Variants of a minibinder against a Corynebacterium effector binding domain protein

Target, a bacterial transcription activator effector binding domain-containing protein from Corynebacterium: MNQITLPAHSTLVAHDTVGPDALREFFDHYYPLLHEFTESVGVLPQAARAYYFSPPGEAFDIAAGFVIADEDLDLIAPLIDDIGDGHVSLKRFEEIEAVVKRVTCAYSDLGAQWDEFAAATEADGHAVDRLLIEEYVTMGDDQDAPVTNLFIPLTRPQ

Starting minibinder, 63 residues: MSRAARLIEEVLEEAGDDLRDFVKGVAQILREMRKDGSFSPEEIEEAQEVYVDAVRYVKRLNQ

Folding the sequences together gives this model.
Amino acid sequence: MNQITLPAHSTLVAHDTVGPDALREFFDHYYPLLHEFTESVGVLPQAARAYYFSPPGEAFDIAAGFVIADEDLDLIAPLIDDIGDGHVSLKRFEEIEAVVKRVTCAYSDLGAQWDEFAAATEADGHAVDRLLIEEYVTMGDDQDAPVTNLFIPLTRPQ
Amino acid sequence: MSRAARLIEEVLEEAGDDLRDFVKGVAQILREMRKDGSFSPEEIEEAQEVYVDAVRYVKRLNQ
């Protein structure tokens, strides 16, 4: 298992609780909206991530969006309310230690990848009962499936 | 005319009629002004206000 330090960072997110059947619609709505916002304000995101604050189950407590460089926070902050959506905010994440798994698969297969990763992490002696993070490295194309980084924290996130 | 205003005018010249390039240019000026350390807080605030106004103006034109 690969262990890394995930530095402290800020992410422009949409945050909501959604059922499993609504999760694709949530991503399809908010990622384009937030991407257009970052373009309209002249900011290049550092990464695209989703943060799951509860274990998978009947509903997902999820924040999803774009990591914003610290030097760009003052550009974004005065304009966030112009989006006109109460689910959108700039959220700060503290530095954590995590294990990472890089997977290449269709998004519909991420559940199975998470199950395998969580089982391996528990077998290695770590609890998997807190924040889970997906980072979307590539979106894939006709030739290649998407590449996604999966993170399981080893320290309690704040 | 302040130093901030001159820098912004230069970005306007380079962007021509492309308002998205103007917003990106003013954002870049703000980043550089904050790093430079030679600009007063008032000069930075003036540039910030121009940036916010430019973003909102371009948004209105695209509606």

The site on the target was a hydrophobic patch formed by V41, L75, P78 and L79, bordered by the acidic residues E39, E71, D72, D74 and D82. The starting binder covered it with V23, A27 and L30 from its second helix and Y51, V52 and V55 from its third. Around the edge, binder residues R31, K35 and R56 formed salt bridges with target D72, E71 and D82, respectively.

All structures and all rises or falls in binding were computational predictions, and none was checked by experiment. Each step made one or more substitutions in the incumbent, the best design up to that point, and was compared with it.

The first step, D17G, was predicted to boost binding. Position 17 lay in a binder loop, and neither aspartate nor glycine kept a lasting contact with the target. Elsewhere, binder Q48 gained a hydrogen bond to the backbone of target L75, and binder V52 came against target L79. Glycine allows backbone angles that other residues disfavor, so it may have let the helices settle better on the site. D17G was carried forward.

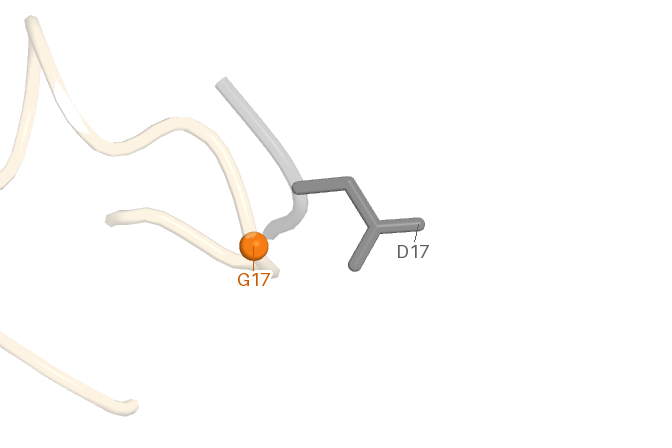
D17G, with the old side chain in gray and the new in orange; target residues, blue in the close-ups, are too distant to appear here. Only one of the repeated predictions is pictured each time, with dashes for its possible hydrogen bonds; a bond that most other predictions lack is treated as absent in the text.

With R31E, computed binding went down sharply. In the incumbent, this second-helix arginine lay against target E71 and L75 and formed a salt bridge with D72. The glutamate variant could not be placed reliably on the target. Reversing the charge probably turned attraction to this acidic edge into repulsion, and R31 was kept.

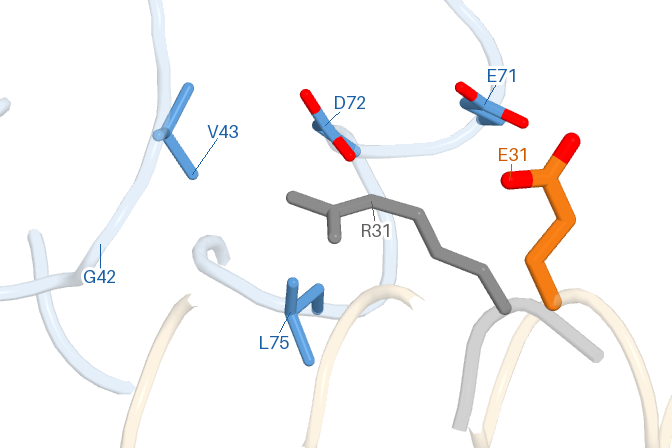
R31E beside target residues E71, D72 and L75.

R31Y+R34V+Y51F gave a large predicted loss, and no convincing bound arrangement emerged. The substitutions removed the charge that paired with target D72, an arginine that grazed target D74 and L75, and the hydroxyl with which binder Y51 could hydrogen bond to the backbone of target V41. Losing this polar chemistry may have left the binder poorly anchored, although the effects could not be separated. The incumbent stayed.

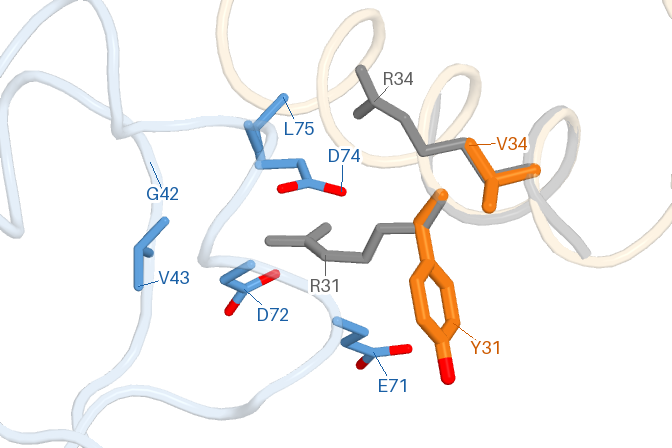
R31Y and R34V with target residues E71, D72, D74 and L75.

Next, V23W+R34L+Y51V was predicted to destabilize the complex severely. Binder V23 had rested on target V41, R34 had lightly touched target D74 and L75, and the Y51 ring had spanned target V41, L75 and L79. The variant had no dependable model from which to read new contacts. Tryptophan may have been too bulky at position 23, and valine too short to replace the ring at 51. None of the three was retained.

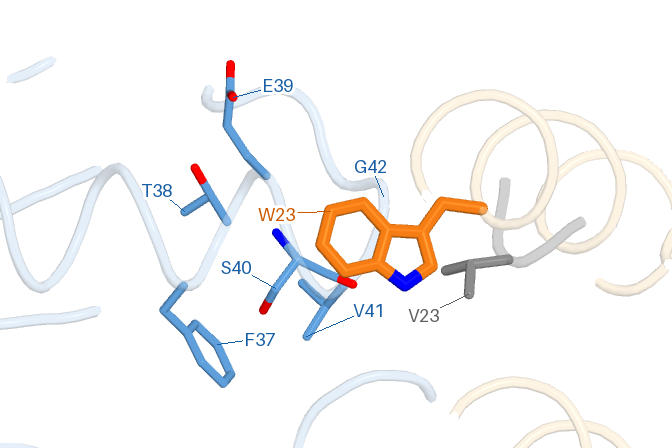
V23W near the target segment from F37 to G42.

The variant S38D+Q48E+N62Q was predicted to bind worse and was set aside. Binder positions 38, in a loop, and 62, in the third helix, had no persistent target contact before or after. Q48 had hydrogen bonded to the backbone of target L75, whereas E48 did not engage the target, and binder R31 also lost its packing against target E71. Unlike glutamine, a charged glutamate cannot donate a hydrogen bond to a backbone carbonyl. That made Q48E a plausible cause, though it was not tested alone.

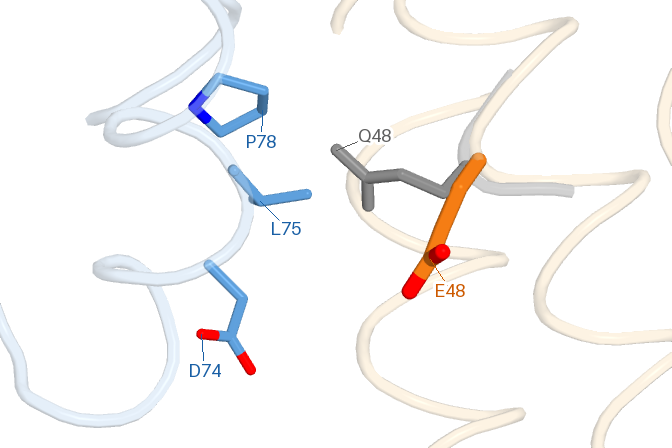
Q48E with target residues D74, L75 and P78.

V23N+R31Y+R56M was predicted to diminish binding greatly. It put a polar side chain where valine had met target V41, and it removed the arginines that paired with target D72 and D82. The position of the resulting binder was uncertain. Weaker hydrophobic packing and weaker charge pairing could both have contributed, and the incumbent was unchanged.

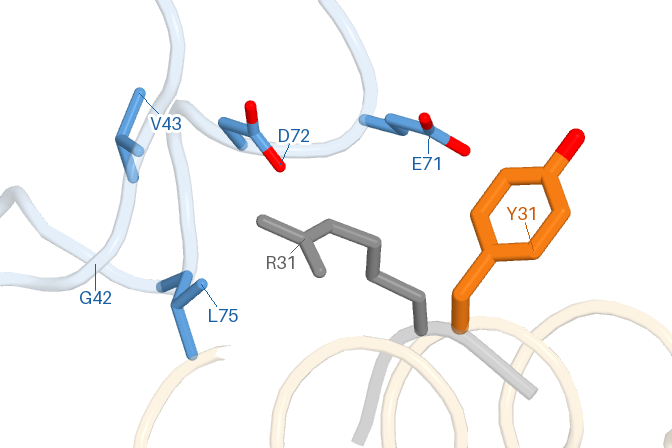
R31Y among target residues G42, V43, E71, D72 and L75.

Computed binding went up with L30V. Both leucine and valine at this second-helix position touched target L75, and binder Q48 now packed against L75 as well. The shorter side chain may have allowed a closer fit around that target leucine while keeping the contact hydrophobic. The new incumbent carried D17G+L30V.

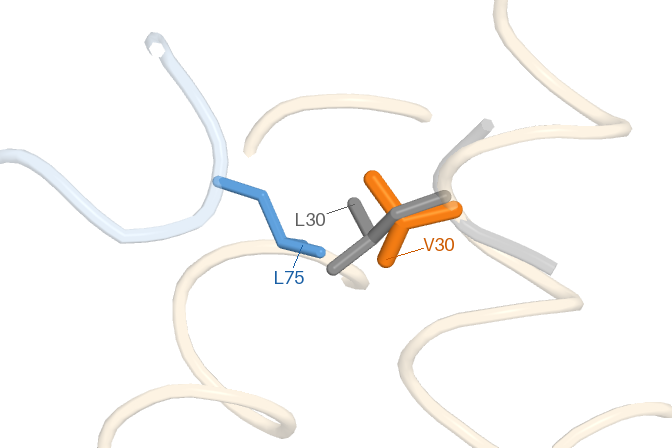
L30V next to target residue L75.

R20K left computed binding essentially unchanged. The arginine, in the second helix, had formed a salt bridge with target E39, while the lysine made no consistent contact. This suggested that the bridge contributed little, or that a positive charge nearby served about as well. The incumbent retained R20.

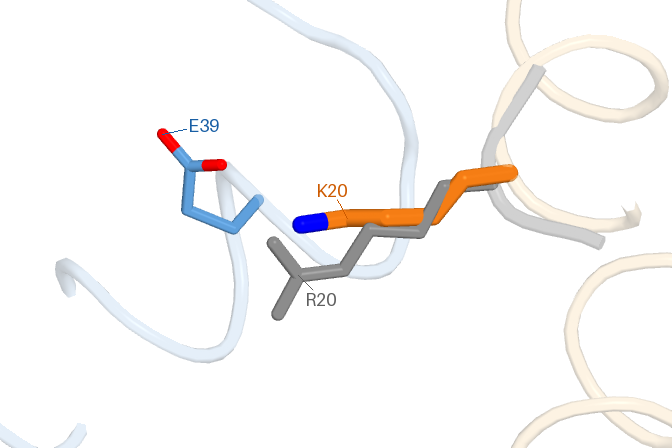
R20K and target residue E39.

Q48R brought a large predicted loss. The third-helix glutamine had both packed against target L75 and hydrogen bonded to its backbone, but arginine lay against target D74 instead. Binder R34 gained a hydrogen bond to the backbone of target E71 and a salt bridge with D74, which evidently did not compensate. Even beside an acidic surface, the fit of glutamine seemed to matter more than an added positive charge. Q48 was kept.

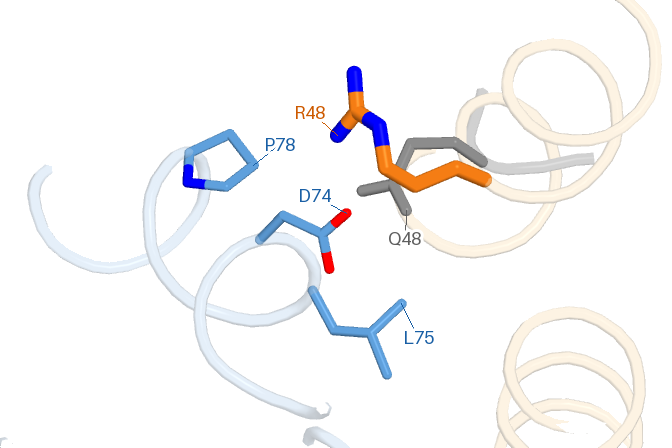
Q48R alongside target residues D74, L75 and P78.

For V23L+K24L+V55L, computed binding went far down. Binder V23 and V55 had met target V41 from different helices, with V55 also reaching target L79, while K24 had only brushed target G42. No trustworthy placement was found for the variant. The leucines preserved the hydrophobic character of the valines but may have crowded a closely fitted region, and the loss of the lysine's charge could also have mattered. The set was dropped.

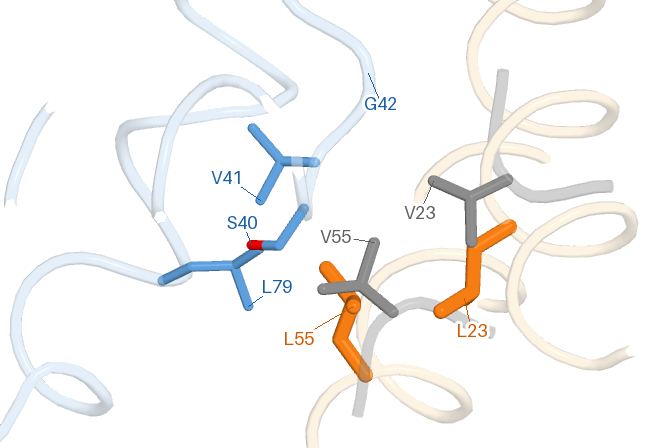
V55L and V23L with target residues S40, V41, G42 and L79.

V52K was predicted to destabilize the complex strongly. Valine at this third-helix position had made only light contact with target P78 and L79. Lysine packed more fully against both, but binder R56 lost its hydrogen bond to the P78 backbone. That loss, or the cost of bringing a charged group onto a nonpolar surface, may have outweighed the extra packing. V52 remained in place.

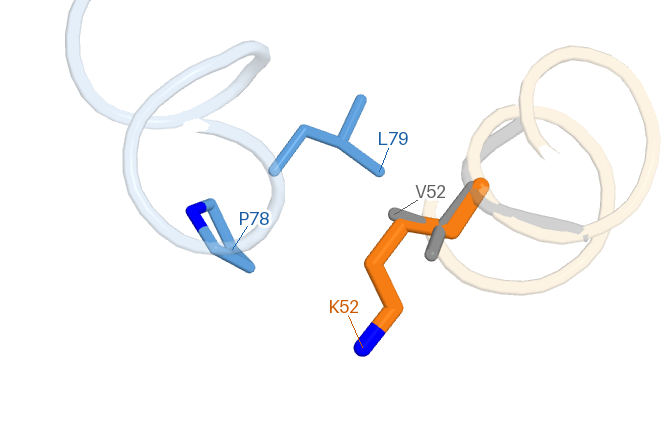
V52K facing target residues P78 and L79.

The V23T variant was predicted to bind much worse. Valine had sat against target V41, whereas threonine only skimmed target S40. Across the interface, binder Q48 lost its hydrogen bond and packing with target L75, although R31 gained contact with L75 and R34 gained packing and a salt bridge with target D74. Threonine is close to valine in shape, with a hydroxyl in place of a methyl, so the result pointed to a need for nonpolar character here. The incumbent kept V23.

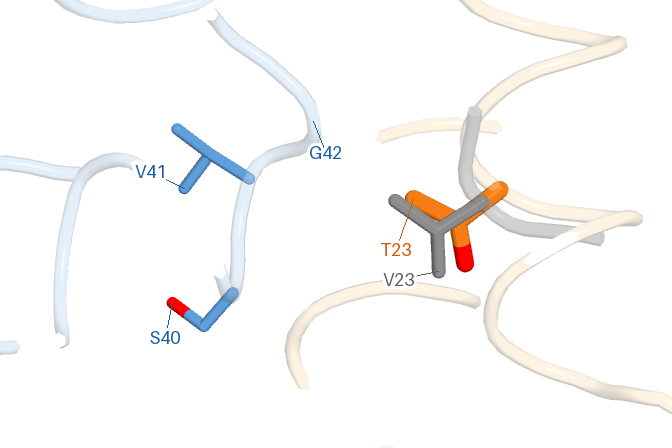
V23T with target residues S40, V41 and G42.

R34Y+Q48M+Y51L produced a steep predicted loss and was not adopted. Binder Y34 packed against target D74, and M48 against target L75 and P78, but the backbone hydrogen bonds made by Q48 and Y51 were gone. L51 reached only target L79, where tyrosine had also covered V41 and L75. Binder V23 and V55 lost touch with target V41 as A27 moved onto it, and R56 exchanged its hydrogen bond to target P78 for packing on D82. Together, the substitutions appeared to shift the binder on the patch.

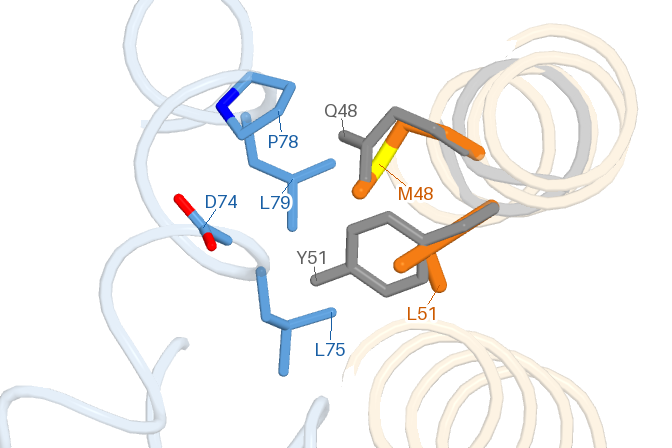
Y51L and Q48M with target residues D74, L75, P78 and L79.

R56N was predicted to diminish binding. This third-helix arginine had hydrogen bonded to the backbone of target P78, lain along L79 and formed a salt bridge with D82. Asparagine made only glancing contact with L79 and D82, presumably because it lacked both the reach and the charge. R56 was retained.

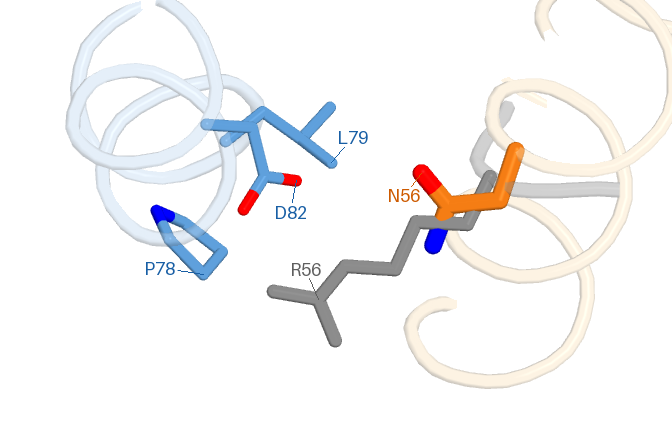
R56N near target residues P78, L79 and D82.

D21L+I29L+V30L gave a predicted gain and became the incumbent. All three positions lay in the second helix. Neither 21 nor 29 held a target contact before or after, and position 30, now leucine again, still touched target L75. Binder Q48 stopped packing on target L75, and R56 on target L79, so the contacts did not explain the gain. Leucine favors helices more than aspartate, isoleucine or valine does, and the set may have steadied the helix. No single substitution could be credited, particularly as valine had been favored at position 30 in the earlier background.

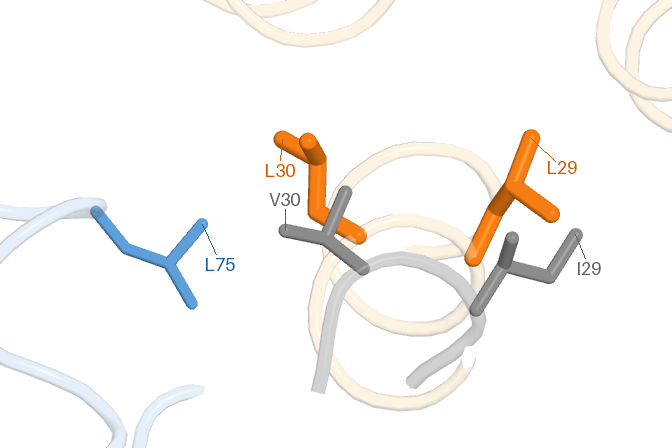
V30L and I29L with target residue L75.

K24V+Q48F+Y51V sent computed binding steeply down. In the incumbent, binder K24 lay against target E39 and S40 and formed a salt bridge with E39. Q48 hydrogen bonded to the backbone of target D74, and Y51 to that of L75 while covering V41, L75 and L79. The variant yielded no reliable model of the complex. None of its new side chains could have supplied those polar interactions, and V51 probably left part of the patch uncovered. The incumbent stood.

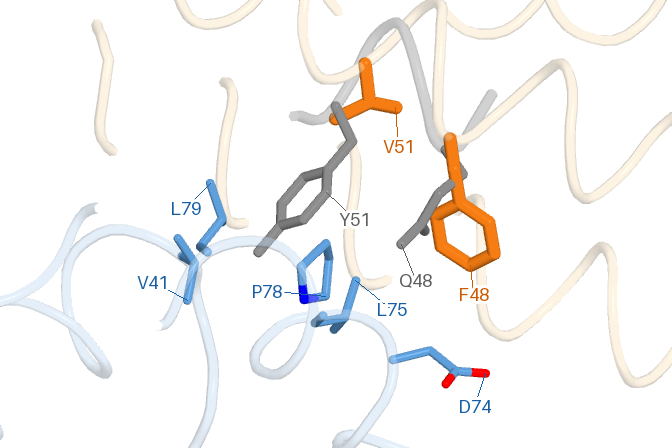
Y51V and Q48F with target residues V41, D74, L75, P78 and L79.

The best design overall carried D17G+D21L+I29L, with position 30 back at its starting leucine: MSRAARLIEEVLEEAGGDLRLFVKGVAQLLREMRKDGSFSPEEIEEAQEVYVDAVRYVKRLNQ

It was predicted to bind far better than the starting design, and its interface was modelled with confidence. None of the substituted residues made steady contact with the target, which suggested that they acted through the binder's own conformation.

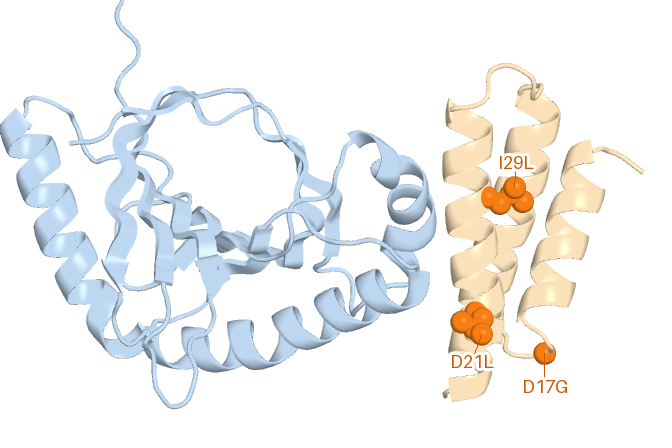
The whole final complex, with the target in pale blue, the binder in pale orange and the side chains that differ from the start as orange spheres.

Overall, the predictions favored a binder that covered target V41, L75, P78 and L79 with closely fitting, largely nonpolar side chains: valines at 23, 52 and 55, alanine at 27, leucine or valine at 30, and tyrosine at 51. Single substitutions argued against a polar threonine at 23 and a charged lysine at 52. Y51 offered both a broad ring and a hydrogen bond to the target backbone. Every variant that replaced it, or enlarged V23 or V55, showed a large predicted loss, though always alongside other substitutions.

Around that patch, the predictions favored glutamine at binder position 48 to hydrogen bond with the target backbone, and arginines at 31 and 56 to reach target D72 and D82. Binder K24, R34 and K35 also paired with the acidic rim in the final model, but were not tested individually. The changes to avoid were reversing or removing the charge at 31 or 56, placing either charge at 48, and giving up polar anchors for hydrophobic bulk. The favored design kept this binding face intact, supported by glycine in the loop at 17 and leucines at 21 and 29.